Substitutions in a minibinder against a DUF721 domain-containing protein

A lone cysteine marked the binding site on the DUF721 domain-containing protein of a Desulfobacteraceae bacterium. It lay on a helix, following a run of hydrophobic side chains flanked by charged ones. The binder was a helical protein of 89 residues. All structures and outcomes here were computed, and none was measured.

Target sequence: MQDKRSKNSESVHIGEVLHTLILSCRKETHTELDIIRRIWNSALNATVTANAQPAALKESILLVTVKSSTVTHQLRFQLFDIMKKINTEMGHDRISEIKLKTGTF

Starting binder: SRLMALERIYSKLARALAEGEDAKEATIAAAKDLRDFARRNGDDDLEEFLGELVEEAKKLSSRSVAEKVGEKFANAIKNYAELVKRANQ

This is the structural model for those sequences.
Amino acid sequence: MQDKRSKNSESVHIGEVLHTLILSCRKETHTELDIIRRIWNSALNATVTANAQPAALKESILLVTVKSSTVTHQLRFQLFDIMKKINTEMGHDRISEIKLKTGTF
Amino acid sequence: SRLMALERIYSKLARALAEGEDAKEATIAAAKDLRDFARRNGDDDLEEFLGELVEEAKKLSSRSVAEKVGEKFANAIKNYAELVKRANQ
Repeated sequence: MQDKRSKNSESVHIGEVLHTLILSCRKETHTELDIIRRIWNSALNATVTANAQPAALKESILLVTVKSSTVTHQLRFQLFDIMKKINTEMGHDRISEIKLKTGTF
Repeated sequence: SRLMALERIYSKLARALAEGEDAKEATIAAAKDLRDFARRNGDDDLEEFLGELVEEAKKLSSRSVAEKVGEKFANAIKNYAELVKRANQ
């Protein structure tokens, strides 16, 4: 025998899932890596950000994926300044090293 | 019908995810479609939740998170369609 609840009860379960998804999105948007990505994208020019993006945090090491070695040269001149900016905006010495790794994204 | 609309929304999202399309944009598009469905059917609570999901999904920056959100959302739409199907039998 099927559930005889109203039409709105059919959508109660998806409503509960949506609430969970919304909370998950908010949590991920406020994750440390997402915060670092926002700082990265605001501090560096579009050529750099299109070709180099933070990919992971491993303890205090920020892993940055770089599409080509051309961008690597530009980044090396800015690494100290961007690391300082990230730590300043996060309010503590969150990262101590940026490692560059060639890859795709 | 409601069932046909839900199946279309599900299928479009599921295909986009399976083909490796932009999961964030596919999820936003599906959430907007389902929001329009909820509005047409007078389901104000569902419409409001979907509006919130659209805005939060726009803020996502991680590809893997967007893929996980999209997959969970697709499964939820599929289950909703199944409940609608059972109610019509």

At the start, binder helices 3 and 4 covered target Ile14, Val17, Leu18, Leu21, Ile22 and Cys25. Binder Arg2 and Glu56 formed salt bridges with target Glu10 and Arg26, respectively. Each round modified the best design so far, called the parent.

Round 1 assessed S61K+R63K+K72Y+A76G, which was predicted to underperform the parent by far. No reliable pose emerged. In helix 4, binder Lys72 had rested on target Leu21, and Ala76 on target Ile14 and Val17, while the other two positions had no stable contact. Glycine removes a packing methyl group and destabilizes helices, so it may have contributed.

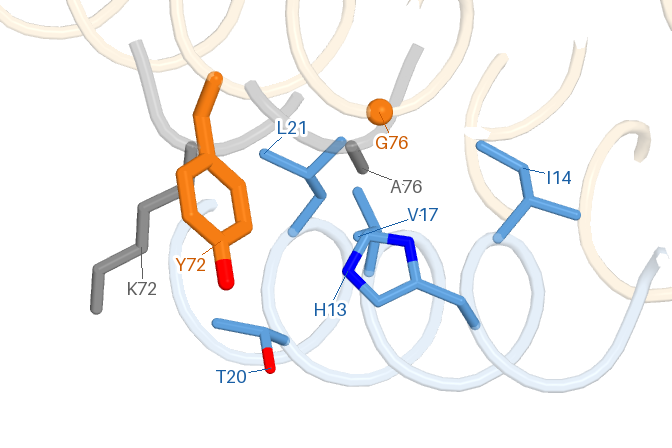
K72Y+A76G near target Ile14, Val17 and Leu21, with old side chains in gray, new ones in orange and target residues in blue. Only one of the repeated predictions is pictured each time, with dashes for its possible hydrogen bonds; the discussion ignores those that don't recur across predictions.

In round 2, K24R+F49L+K58E+L83N improved predicted binding and became the parent. Binder Leu49, in helix 3, kept the phenylalanine's contacts with target Gly15 and Leu18 and added His19. In helix 4, Asn83 hydrogen-bonded to the backbone of target Glu10, which leucine had only grazed; an amide plausibly suited this polar edge better. Binder Arg24 and Glu58 made no stable contact. No single substitution could be credited.

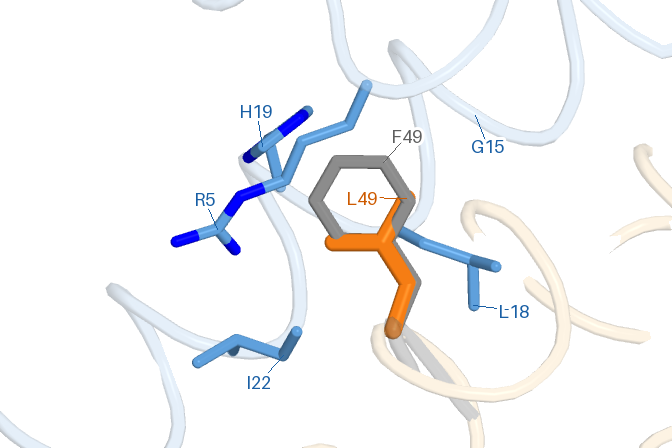
F49L beside target Gly15, Leu18 and His19, with the old binder overlaid on the new pose.

With E52K+E56R+V69P+F73K in round 3, predicted binding fell sharply and no dependable pose remained. Both binder glutamates had paired with target Arg26, so their positive replacements probably repelled it. Binder Val69 and Phe73 had covered target Leu21 and its hydrophobic neighbors, where a helix-breaking proline and a charged lysine were unlikely to fit.

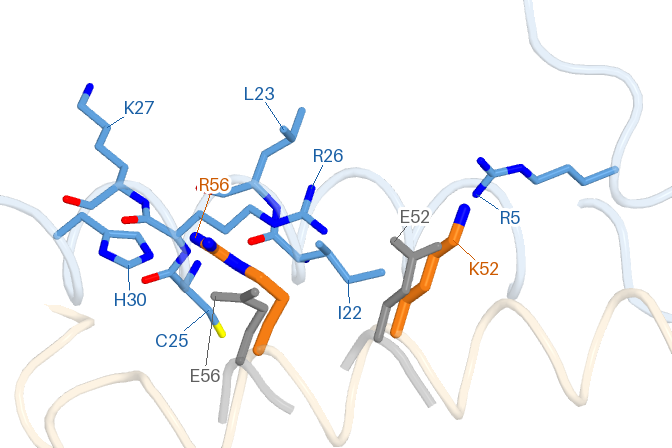
E56R+E52K near target Ile22, Cys25 and Arg26, with the variant placed on the earlier pose.

The A57V+K72I variant of round 4 was modelled to bind about as before, and the parent was kept. Binder Ile72 lay against target Leu21 as lysine had, suggesting that this contact relied on the carbon chain more than the charge. Binder position 57, in helix 3, made no lasting contact as either residue.

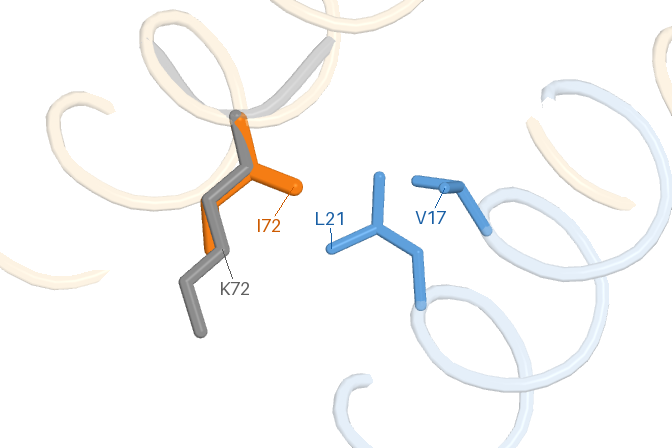
K72I beside target Val17 and Leu21, with the old binder overlaid on the new pose.

Round 5, R2H+V69Y+N79Q+N83Q, gave a binder predicted to be weaker. Binder Tyr69 extended the valine's contacts to target Ser24 and Glu28. However, binder His2 lost the salt bridge to target Glu10, Gln83 lost the bond to its backbone, and Gln79 left target His13. The losses at this end of the site probably outweighed the broader packing.

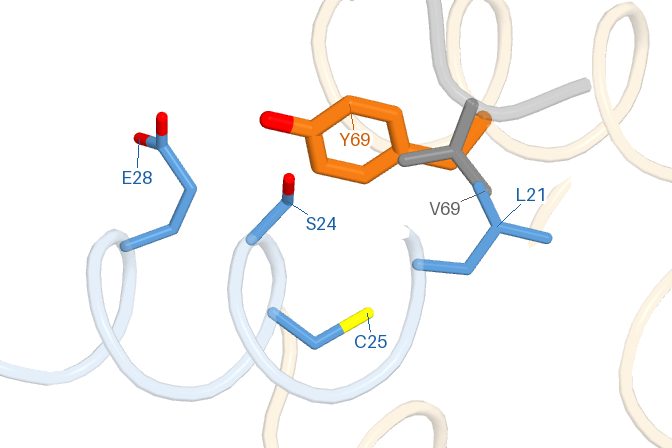
V69Y among target Leu21, Ser24, Cys25 and Glu28.

In round 6, the modelled interaction of D43N+E48F+E52D+N83E lost strength against the parent. Binder loop residue 43 gave up its hydrogen bond to target Ser11, and the shorter Asp52 still touched target Ile22 but no longer paired with Arg26. Binder Glu83, whose carboxylate cannot donate a hydrogen bond as asparagine can, left target Glu10. Binder position 48 stayed out of contact.

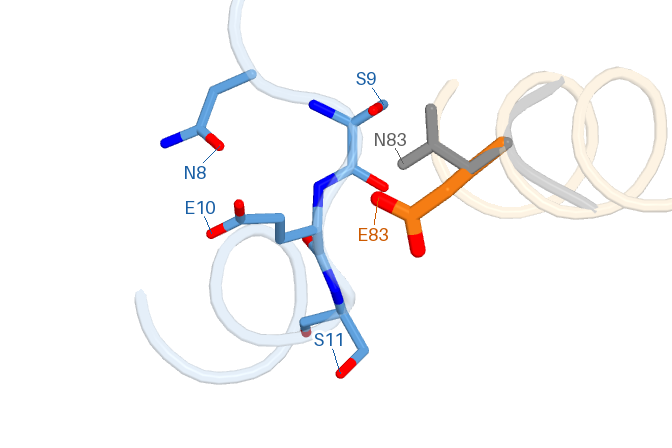
N83E near target Glu10 and Ser11, with the old binder overlaid on the new pose.

Round 7 assessed E56Q+V69M, which was predicted to perform like the parent and was not retained. Binder Gln56 still lay against target Cys25 and Arg26 without the salt bridge, and Met69 kept target Leu21 but not Cys25. The charge at binder position 56 thus appeared dispensable, perhaps because binder Glu52 remained available to the arginine.

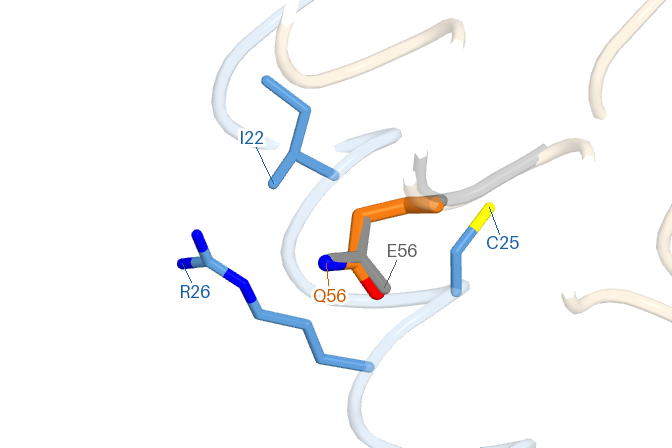
E56Q beside target Cys25 and Arg26, with the old binder overlaid on the new pose.

With D45V+K59D in round 8, predicted binding went down. Binder Lys59, at the end of helix 3, had touched target Thr29, whereas aspartate brought a negative charge close to target Glu59. Repulsion was the likelier cause, since binder position 45 had no stable contact before or after.

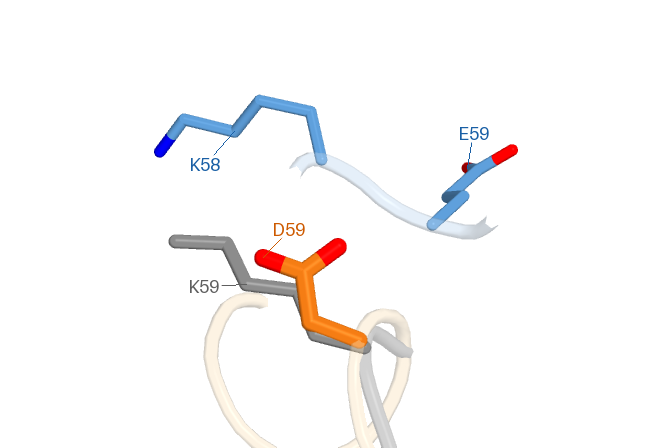
K59D near target Lys58 and Glu59, with the old binder overlaid on the new pose.

In round 9, L46F+E56W+A76E+A87N caused a steep predicted decline and left no credible pose. Binder Ala76 had faced hydrophobic target Ile14 and Val17, probably a poor setting for glutamate. Larger side chains may also have crowded the interface where binder Leu46 had grazed target Leu18, Glu56 had met target Arg26, and Ala87 had touched target Glu10.

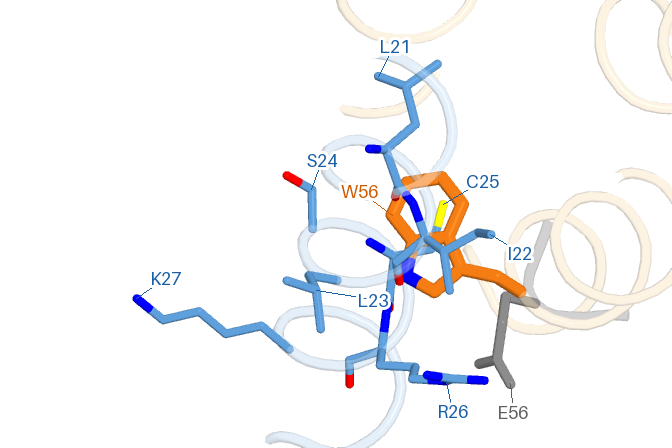
E56W near target Ile22, Cys25 and Arg26, with the variant placed on the earlier pose.

The L50T+A57V variant of round 10 was modelled to bind far more tightly and became the parent. Within helix 3, Thr50 only brushed target Leu18, which leucine had packed against, and Val57 just reached target Cys25. Elsewhere, binder Glu58 and Lys59 gained backbone hydrogen bonds with the backbone of target Glu59, while binder Val65 and Val69 lost packing.

The faint local contacts did not explain the gain; the binder may have settled into a different seating. A57V had brought no benefit alongside K72I, which hinted at a role for L50T, but neither was tested alone.

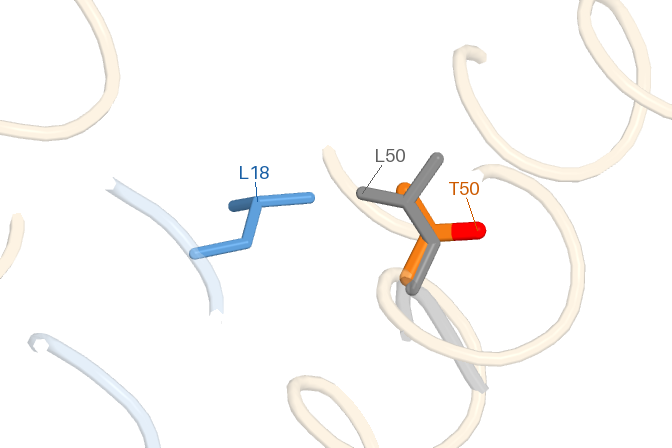
L50T beside target Leu18, with the old binder overlaid on the new pose.

Round 11, E52Y+S61A+R63F+K68M, gave a binder predicted to be much weaker. Binder Tyr52 kept target Ile22 but lost the Arg26 salt bridge. In helix 4, Phe63 lost the arginine's hydrogen bond to target His92, and Met68 left target Glu28. Loop residue Ala61 still touched target Arg94. Uncharged replacements seemed ill suited to this polar rim.

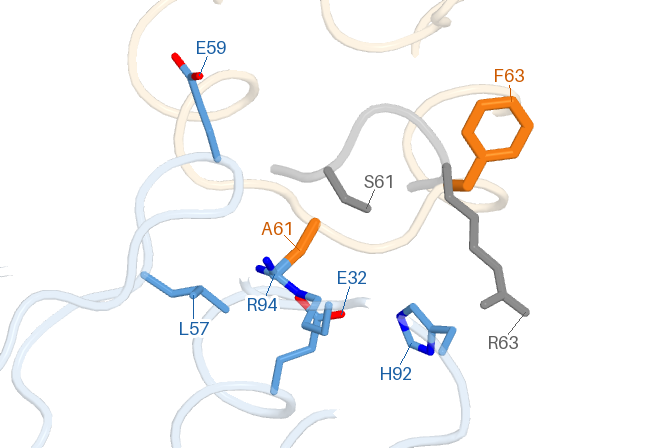
S61A+R63F near target Glu32, His92 and Arg94.

In round 12, the modelled interaction of E55D+I77V lost much of the parent's strength. Binder position 55 remained out of contact, and position 77 only skimmed target Ile14 as either residue. These contacts did not account for the result, although the backbone bond between binder Glu58 and target Glu59 disappeared.

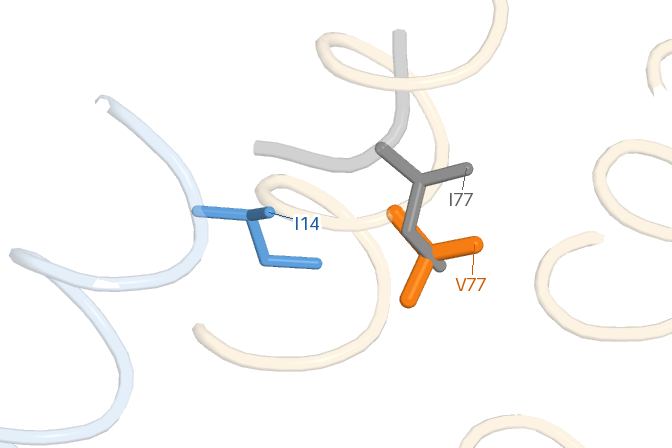
I77V beside target Ile14.

Round 13 assessed R24A+L60F+K72R+Y80W, which fell far below the parent in prediction. Binder Arg24, in helix 2, had by then formed a salt bridge with target Glu59, and alanine removed it. Binder loop residue Phe60 kept target Cys25 but lost Glu28. Binder Arg72 stayed on target Leu21, and Trp80 preserved the tyrosine's packing while adding a hydrogen bond to target Glu10. The damage therefore probably lay around target Glu28 and Glu59.

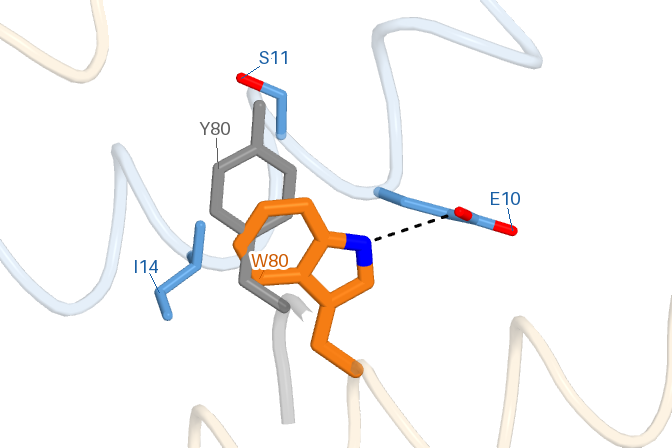
Y80W against target Glu10, Ser11 and Ile14.

With L60H+V69E in round 14, predicted binding dropped markedly. Binder His60 traded the leucine's contacts with target Cys25 and Glu28 for Thr29. Binder Glu69 pressed on target Leu21, which valine had only grazed, plausibly placing a charge against hydrophobic surface. The binder's Glu58 backbone bond was again lost.

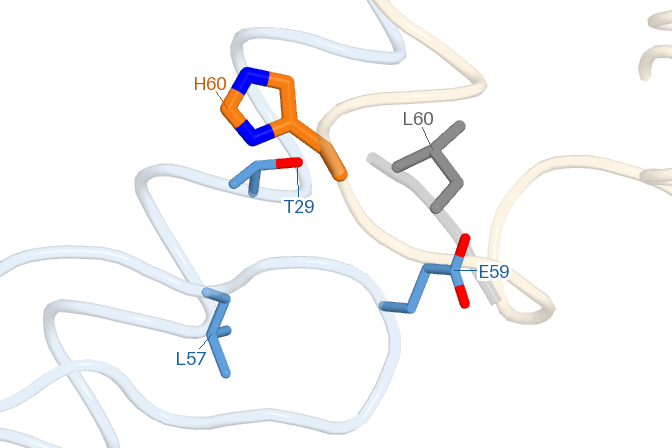
L60H near target Thr29, Leu57 and Glu59, with the old binder overlaid on the new pose.

In round 15, E56R+S61R greatly reduced predicted binding. Binder Arg56 kept its packing but faced target Arg26 with like charge, and Arg61 left target Arg94. The binder's Arg24 salt bridge and Glu58 backbone bond to target Glu59 also vanished. With round 7, this suggested that binder position 56 tolerated losing its charge better than reversing it.

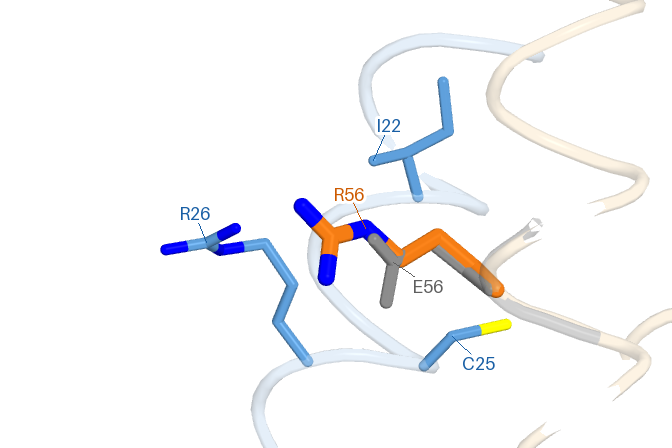
E56R beside target Cys25 and Arg26, with the old binder overlaid on the new pose.

The R24K+A30G+L49D+E58K variant of round 16 was modelled to bind far more loosely. Binder Lys24 and Lys58 hardly reached target Glu59, giving up the salt bridge and backbone bond, respectively. Binder Asp49 hydrogen-bonded to target His19 but left Gly15 and set a carboxylate against Leu18, probably at a cost. Gly30 made no contact, though it may have loosened binder helix 2.

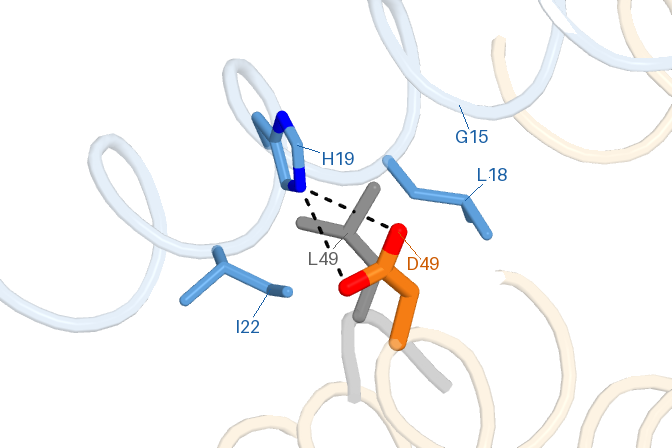
L49D among target Gly15, Leu18 and His19.

Round 17, L49F+Y80E, gave a binder predicted to be greatly impaired. Binder Phe49 retained the leucine's partners and added target His19. Binder Glu80 kept only target Ile14, losing the tyrosine's contacts with Glu10 and Ser11, and the nearby polar bonds from binder Arg2 and Asp43 disappeared. Exchanging a broad ring for an acid near target Glu10 seemed the more likely cause.

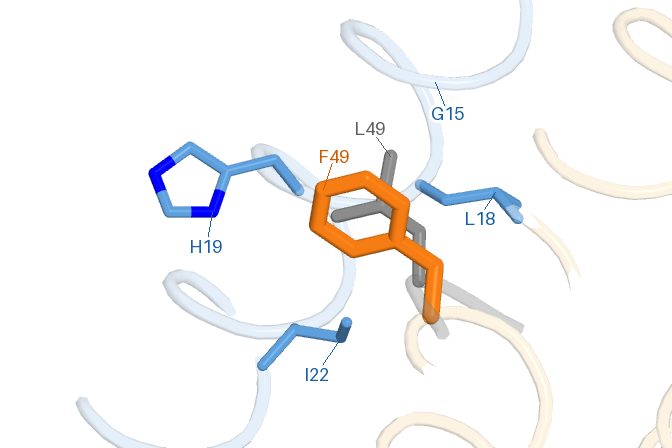
L49F among target Gly15, Leu18 and His19.

In round 18, the modelled interaction of L49Y+V57A+E58K+V69L lost considerable strength. Binder Tyr49 added target His19, and Leu69 settled more fully on target Leu21 and Cys25. However, binder Ala57 no longer reached target Cys25, and Lys58 again lacked the backbone bond to target Glu59. Extra packing apparently did not offset these losses.

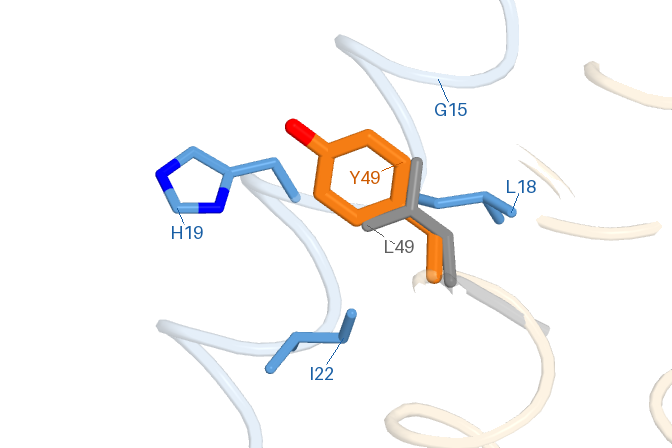
L49Y among target Gly15, Leu18 and His19.

Round 19 assessed R2K+M4K+E21S+N83E, which was predicted to underperform the parent by a wide margin. Binder Lys2, in helix 1, did not hold the arginine's salt bridge to target Glu10, and Glu83 lost the bond to that residue's backbone. Binder positions 4 and 21 stayed out of contact. The backbone bonds to target Glu59 also disappeared, so both ends of the interface may have loosened.

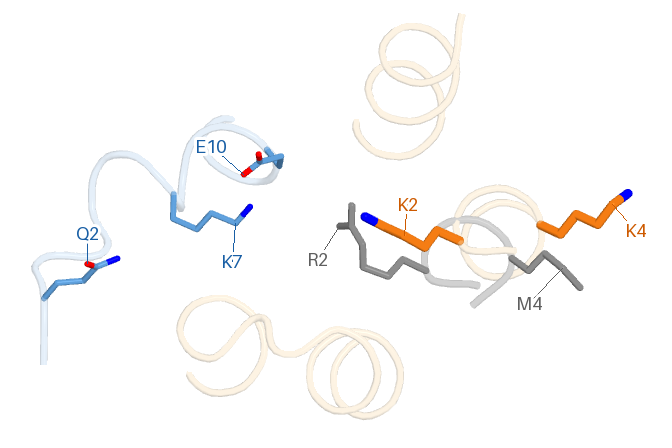
R2K+M4K near target Gln2, Lys7 and Glu10.

The best design was that of round 10, carrying K24R+F49L+L50T+A57V+K58E+L83N. It was predicted to bind far better than the starting binder, with a confidently modelled interface.

Final binder: SRLMALERIYSKLARALAEGEDAREATIAAAKDLRDFARRNGDDDLEELTGELVEEVEKLSSRSVAEKVGEKFANAIKNYAENVKRANQ

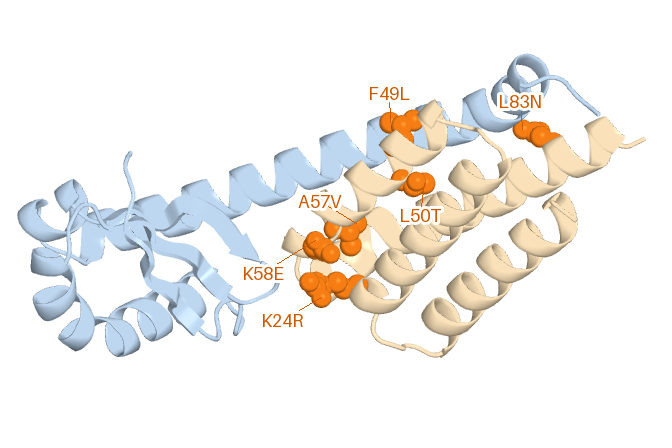
The final complex, with the target in pale blue, the binder in pale orange and side chains differing from the start as orange spheres.

Overall, the predictions favored nonpolar cover along the target helix: binder Leu49 and Phe73 on target Leu18, Leu53 on target Ile22, Leu60 on target Cys25, a small Ala76 against target Ile14 and Val17, and the carbon chain of residue 72 on target Leu21. At one end, they favored binder Arg2, a hydrogen-bond donor such as Asn83 and an aromatic ring at 80 around target Glu10, with binder Asp43 at target Ser11. At the other, they favored binder Glu52 and an acid or amide at 56 facing target Arg26, with binder Arg63 reaching target His92. Target Glu59 was best met by binder Arg24 and the backbone of binder residues 58 and 59, an arrangement seen with Thr50 and Val57 in place.

The predictions disfavored positive charge facing target Arg26, an acid at binder position 59 or 83, charges on the hydrophobic face, and glycine or proline within the contacting helices. Because every round combined substitutions, these preferences remained inferences.